# Nanobody design against a Triticum urartu FHA domain-containing protein

Target, the FHA domain-containing protein: MSGMNAGMGSARGDQLDAGFAKLQGEDFQYIMQSYEIIVGRNSKKGNVDLDLSAVGGDRDVSRRHARIFYDFQHRSFALEVLGQHGCYVQRVLHRPGDDPVKLKSQDLIQIGQTQFYFLLPARPIFASFAGEETP

Starting nanobody, numbered sequentially along the chain: DVQLQASGGGSVQAGGSLRLSCVASQNLSSNVFLGWYRQVPGSQRERVALIFGDTIEYAGSVEGRFTISRDNAKNSIYLQMNNLKPEDSAVYYCRAGGFDDYWGQGTQVTVSS

This is the structural model for those sequences.
């Protein structure tokens, strides 16, 4: 069994050519190749995985604004709001302290002035993560 | 796997019109990103028109002259190009984006003065 490279199992430094999910904005795309990313803006204090200042404006965007992660307990991606100005998911505002928002493919996310769609592959990579060997 | 077939290019005189078509092998409803791009030799491909979710955007150089549209029943994207100028001459490519990005093969537009 090829456990280390079976889709979701490469959190320990291995990278897959195909991503777990994709964030598609008007002028950018970001491929998630890990189970968790931080979205925000880079600063002197550190960098984030998706730097919204690099792809648009950073007005109303915190350094660490949102955490997009795979929730293994609930078997879905989710978005945790970290930034004080919140995040819109499907045009509904969510604030820090709210429970993480479950994400579905084609959910529209807005942070500050930047909008992007959360996208999943048509065939989930996670089928091979559970140790199943499927042709 | 989505295949895109672009057509409708050709030669026209300045001031003329053309309508480009891009037919997909599959339904496009899951594609949040549909667009037309163009490229002249030696230059980067530039975006001309974009449907992004429920919004439409155009490059400034074509706004008011070009119209992008879609027909879901025919799995098609169109670009109506009016008042064509010589600087519009290029190979035009359609793009459909969801998790995977797909590109058409291109169709040549040549506008003579």
């Amino acid at each position: 069994m090829s456990g280390m490279n079976a889709g979701m199992g490469s959190a320990r430094g291995d990278q897959l050519d195909a991503g777990f999910a994709k964030l598609q904005g008007e002028d950018f795309q970001y491929i998630m190749q890990s189970y968790e990313i931080i979205v925000g803006r880079n600063s002197k204090k550190g960098n984030v995985d998706l730097d919204l200042s690099a792809v648009g404006g950073d007005r109303d965007v915190s350094r660490r604004h949102a955490r997009i992660f795979y929730d293994f307990q609930h078997r879905s991606f989710a978005l945790e709001v970290l930034g004080q100005h919140g995040c819109y998911v499907q045009r509904v505002l969510h604030r820090p302290g709210d429970d993480p928002v479950k994400l579905k493919s084609q959910d529209l996310i807005q942070i500050g002035q930047t909008q992007f769609y959360f996208l999943l592959p048509a065939r989930p990579i996670f089928a091979s993560f559970a140790g199943e060997e499927t042709p | 796997d989505v295949q895109l077939q672009a057509s409708g290019g050709g030669s026209v005189q300045a001031g003329g019109s053309l309508r480009l078509s891009c037919v997909a092998s599959q339904n496009l409803s899951s594609n949040v990103f549909l667009g037309w791009y163009r490229q002249v030799p030696g230059s980067q491909r530039e975006r001309v028109a974009l449907i992004f979710g429920d919004t439409i955007e155009y490059a400034g150089s074509v706004e008011g002259r070009f119209t992008i549209s879609r027909d879901n029943a025919k799995n098609s994207i169109y670009l109506q190009m009016n008042n064509l100028k010589p600087e519009d001459s290029a190979v035009y490519y359609c793009r459909a984006g969801g998790f995977d990005d797909y590109w058409g093969q291109g169709t040549q537009v040549t506008v003579s003065s």

All structures and effects on binding described here are computed, not measured.

## 1. What does T55Y/F99V do?

It brings a large predicted loss. The binder's F99, in CDR3, lies against target A21, K22 and L119 to P121, while its T55, in CDR2, only grazes target E26. Valine may be too small to replace the ring, but the variant has no reliable pose to show this. The starting nanobody remains the working design.

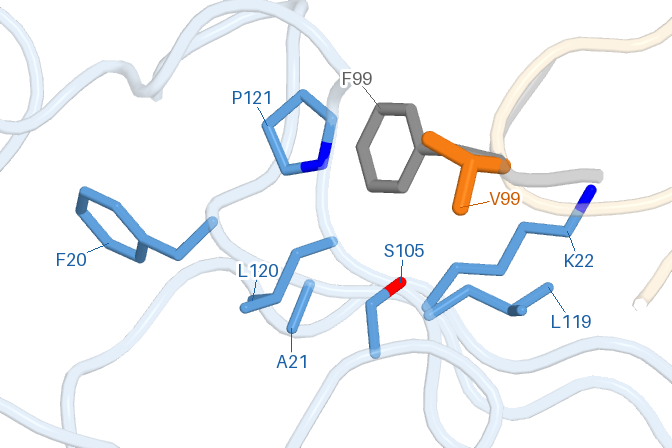
F99V overlaid on the earlier pose near target A21, K22 and L119 to P121, with the old side chain gray, the new one orange and target residues blue. Throughout, dashed lines are the polar contacts of just the one model drawn; the text follows the consensus of the predictions, so the two can differ.

## 2. How does F33L/G53S fare?

A large loss is predicted. The binder's F33, in CDR1, rests on target Q24 and E26, and its G53, in CDR2, brushes Y117. Leucine removes an aromatic ring and serine restricts a flexible backbone, but with no dependable pose, neither change can be singled out.

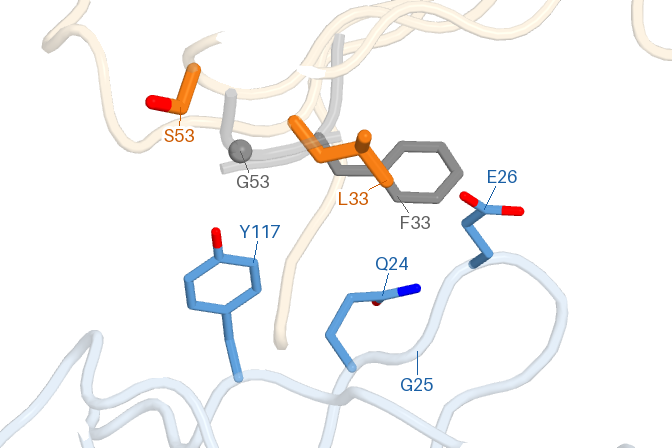
F33L/G53S overlaid on the earlier pose near target Q24, E26 and Y117.

## 3. What happens with F33Y/T55D?

The result is a large predicted loss. Tyrosine adds a hydroxyl to the ring that meets target Q24 and E26, and aspartate puts a negative charge near E26. Crowding or repulsion could be responsible, though the variant cannot be placed with confidence.

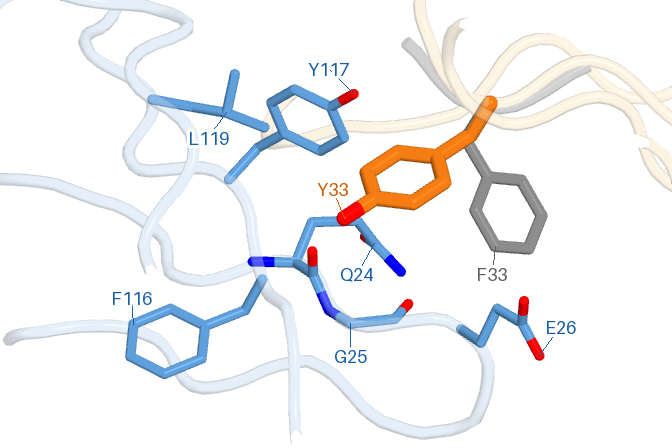
F33Y overlaid on the earlier pose near target Q24, G25 and E26.

## 4. What is the effect of F33M/F52V?

Predicted binding suffers a large loss. The binder's F52, in CDR2, covers target Q24, G25, E26 and Y117, sharing part of that surface with F33. Replacing both rings probably removes too much packing, although no trustworthy pose supports that reading.

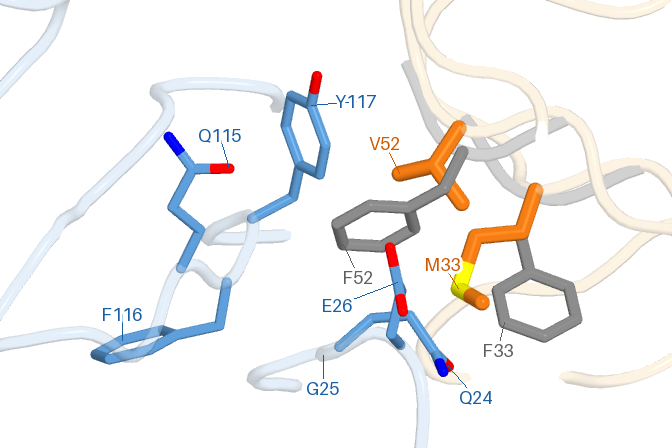
F33M/F52V overlaid on the earlier pose near target Q24 to E26 and Y117.

## 5. What comes of F33W/L50I?

This variant shows a large predicted loss. The binder's F33 and L50, the latter in CDR2, both lean on target E26. Tryptophan may be too bulky there, and isoleucine branches closer to the backbone, but the new pose is too uncertain to tell which matters.

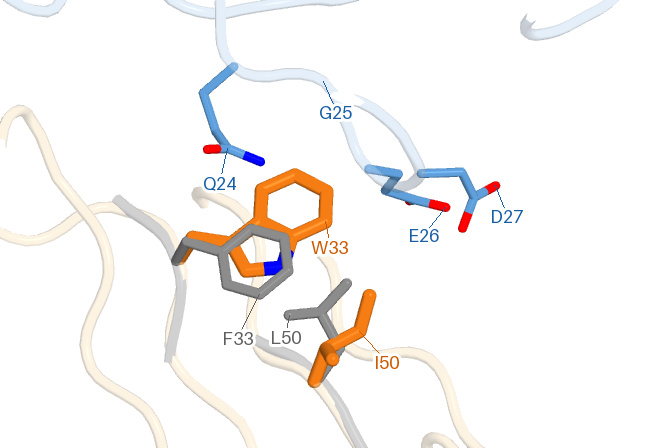
F33W/L50I overlaid on the earlier pose near target Q24 to D27.

## 6. How does V32F/F99L compare?

The prediction is a large loss. The binder's V32, in CDR1, nestles against target Q106, Y117 and L119, where phenylalanine might not fit. Leucine at 99 stays hydrophobic but lacks the flat ring that lay along L119 to P121. Without a credible pose, both explanations are tentative.

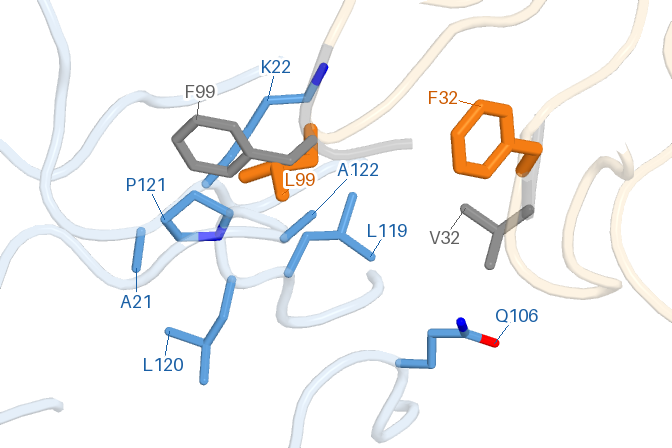
V32F/F99L overlaid on the earlier pose near target K22, Q106 and L119 to P121.

## 7. What does E57K/D100F do?

It gives a predicted gain. The binder's E57, in CDR2, held a negative charge close to target E26, whereas K57 keeps the packing and forms a salt bridge with it. Position 100, in CDR3, has no steady target contact before or after. Turning repulsion into attraction is the likelier cause, though the changes are not tested separately. This variant becomes the working design.

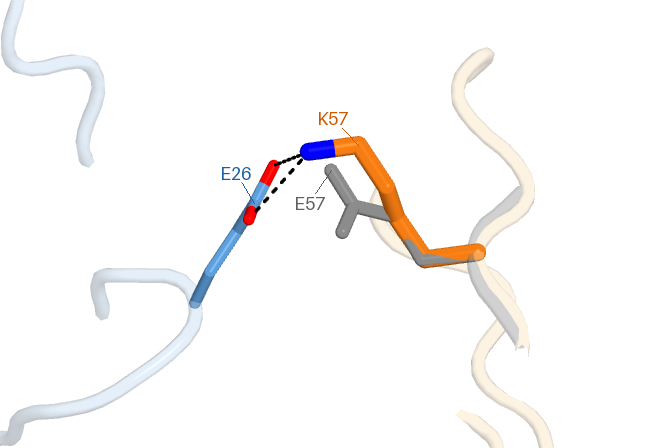
E57K beside target E26, with the old binder overlaid on the new pose.

## 8. What happens with S30D/F99K?

A large predicted loss follows. In CDR1, the binder's S30 only skimmed target Q106, and D30 makes a backbone hydrogen bond to it. K99, however, merely grazes the patch that F99 covered and loses the backbone hydrogen bond to target K22. The pose shifts: binder F52 trades Q24 for Q115, and binder D101 loses its salt bridge with K22. Lysine probably suits this largely hydrophobic patch poorly.

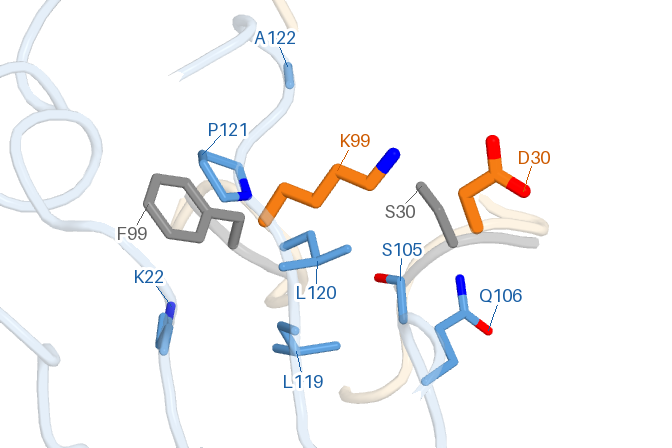
S30D/F99K near target K22, Q106 and L119 to P121.

## 9. How does G98K/D101N fare?

The outcome is a large predicted loss. In the binder's CDR3, G98 makes a backbone hydrogen bond to target K22, and D101 pairs with that lysine's charge and hydrogen bonds to Q29. The changes add a positive charge and remove a negative one, which could repel K22, but no reliable pose emerges.

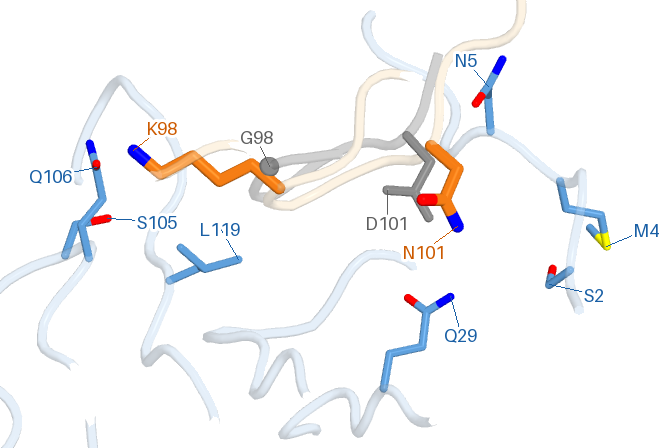
G98K/D101N overlaid on the earlier pose, with target Q29, Q106 and L119 among the residues drawn.

## 10. What is the effect of L50I/F100L?

Predicted binding is essentially unchanged, and the working design stays. The binder's I50 touches target E26 more lightly than L50 did, and neither residue at 100 makes steady contact. Since isoleucine is tolerated here, F33W looks the likelier cause of the loss in variant 5, although the background differs.

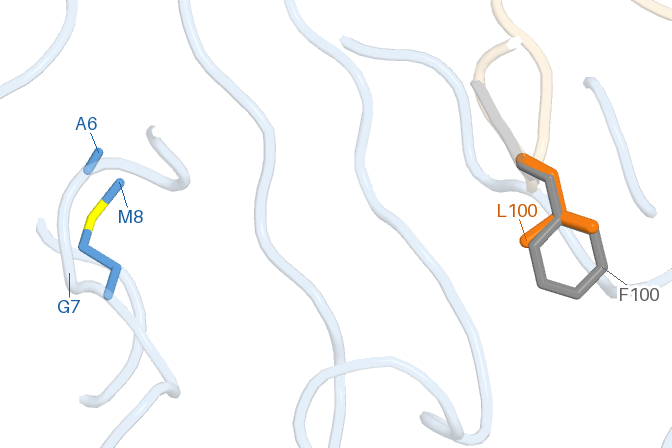
F100L with target A6, G7 and M8.

## 11. What comes of L50D/F99Q?

The model predicts a large loss. Aspartate puts a negative charge where the binder's L50 rested on target E26, and glutamine puts a polar group where F99 met L119 to P121. Both seem poor chemical matches, though the variant's placement is uncertain.

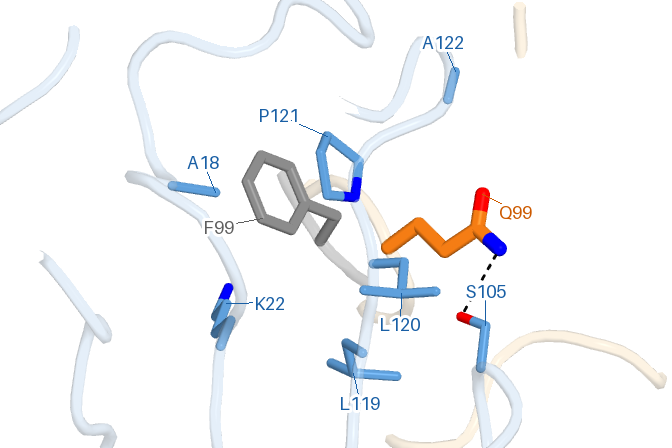
F99Q near target K22 and L119 to P121.

## 12. How does F99V/Y102M compare?

It yields a predicted loss. The binder's V99 keeps the backbone hydrogen bond to target K22, but its packing shrinks to P121 alone. The pose moves, and the salt bridge from binder D101 to K22 breaks. Position 102, in CDR3, makes no steady contact with either side chain, so the smaller residue at 99 is the more plausible cause.

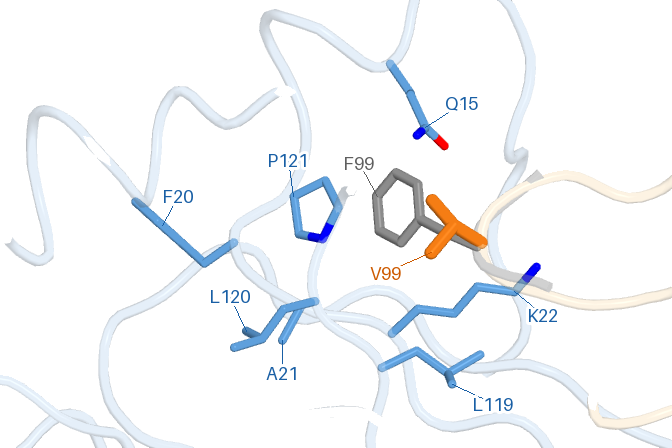
F99V near target A21, K22 and L119 to P121.

## 13. What does F99D/D101S do?

It leads to a large predicted loss. Aspartate replaces the binder's ring on the hydrophobic patch with a charge, while serine cannot make D101's salt bridge with target K22. Either could contribute, and there is no dependable pose to separate them.

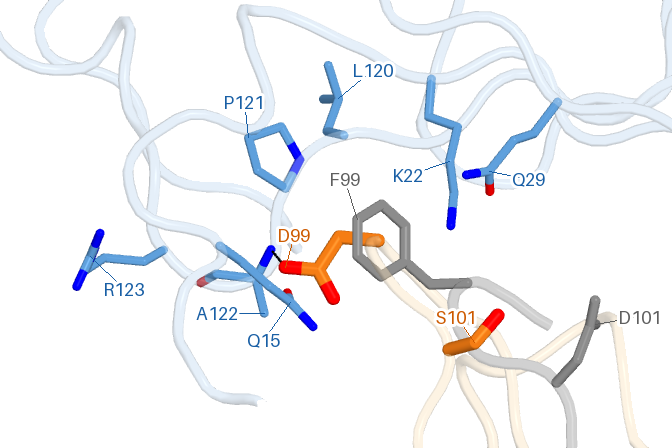
F99D/D101S near target K22, Q29, L120 and P121.

## 14. What happens with F33N/F99K?

A loss is predicted. Both phenylalanines packed against the target, but neither N33 nor K99 holds a steady contact. As the pose shifts, the binder's framework residue R47 loses its hydrogen bond to the backbone of target E26, F52 leaves Q24, and D101 parts from K22. Polar side chains appear unable to stand in for this hydrophobic packing.

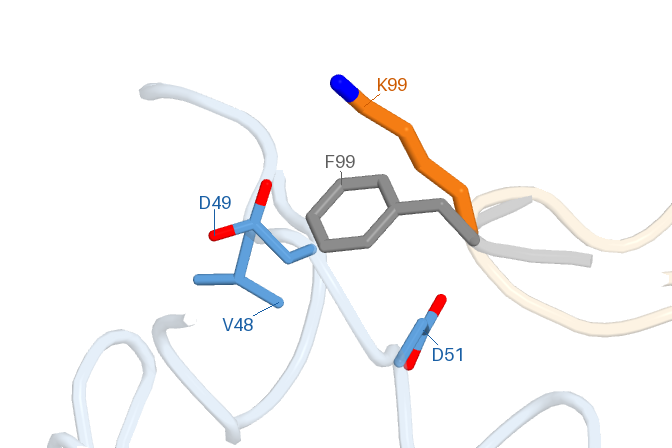
F99K with target V48, D49 and D51, the old binder overlaid on the new pose.

## 15. How does F33L/F99W fare?

This pair produces a predicted gain and becomes the working design. The binder's L33 still rests on target Q24 and E26, and W99 keeps F99's packing partners and its backbone hydrogen bond to K22. In a shifted pose, binder R47 swaps its hydrogen bond to E26 for a salt bridge, F52 also reaches Q115, and D101 gives up its salt bridge with K22.

The larger ring may cover the patch better, though neither change is isolated. Leucine's fit here suggests that G53S, or the earlier background, accounts for the loss in variant 2.

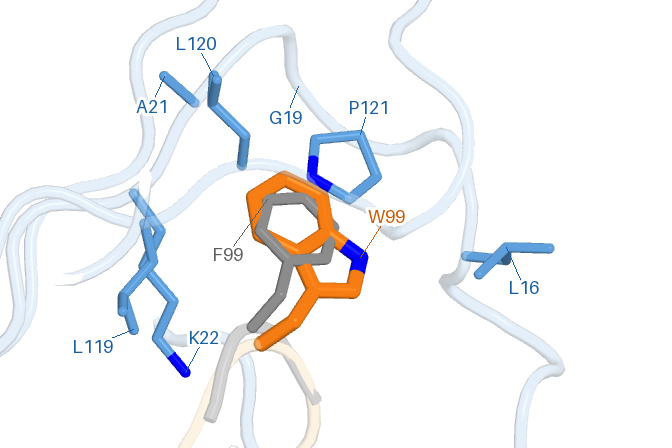
F99W near target A21, K22 and L119 to P121.

## 16. What is the effect of L50S/G53V?

The variant registers a predicted loss, despite new contacts. The binder's S50 replaces packing on target E26 with a hydrogen bond, and V53 presses on L108, Q115 and Y117, where glycine only brushed Y117. The pose shifts, and binder L33 loses Q24. A side chain at 53 may push the loops out of place, which would also fit variant 2, but serine at 50 could share the blame.

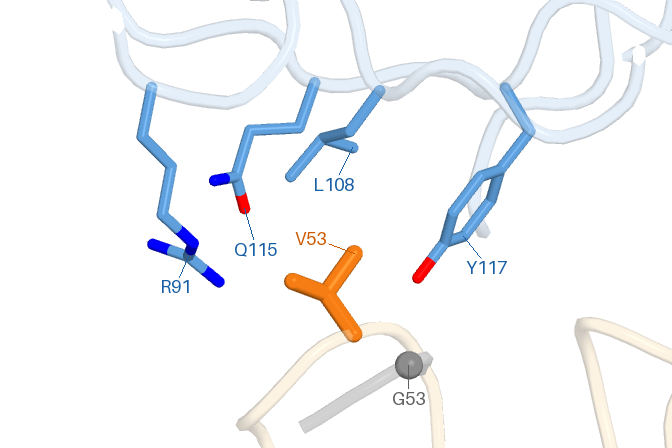
G53V near target L108, Q115 and Y117.

## What does this target want from a binder?

The best design is variant 15, which carries F33L/E57K/D100F/F99W and shows a large predicted gain over the start.

Final nanobody: DVQLQASGGGSVQAGGSLRLSCVASQNLSSNVLLGWYRQVPGSQRERVALIFGDTIKYAGSVEGRFTISRDNAKNSIYLQMNNLKPEDSAVYYCRAGGWFDYWGQGTQVTVSS

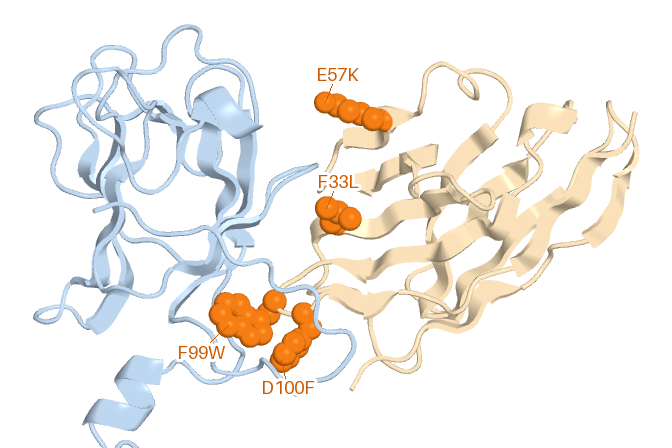
The final complex, with the target pale blue, the binder pale orange and the changed side chains as orange spheres.

In its confidently modelled interface, the binder's W99 lies on target A21, K22 and L119 to P121, and the backbones of G98 and W99 hydrogen bond to K22. The predictions favor a large aromatic residue at 99, since every variant with an aliphatic, polar or charged residue there shows a loss.

Around target Q24 to E26 and Y117, they favor hydrophobic packing from the binder: valine at 32, leucine or phenylalanine at 33, leucine or isoleucine at 50, and phenylalanine at 52. They also favor positive charge toward the acidic loop, where binder R47 pairs with E26 and D27, and K57 with E26. At the edge, binder D1 pairs with target R12 and F100 rests on L16, though neither contact is shown to be necessary. The salt bridge from binder D101 to K22 appears dispensable.

The predictions argue against acidic side chains near target E26, extra bulk at binder positions 32 and 33, and replacing the glycines at 53 and 98. Because the changes come in pairs, these lessons about single positions remain inferences.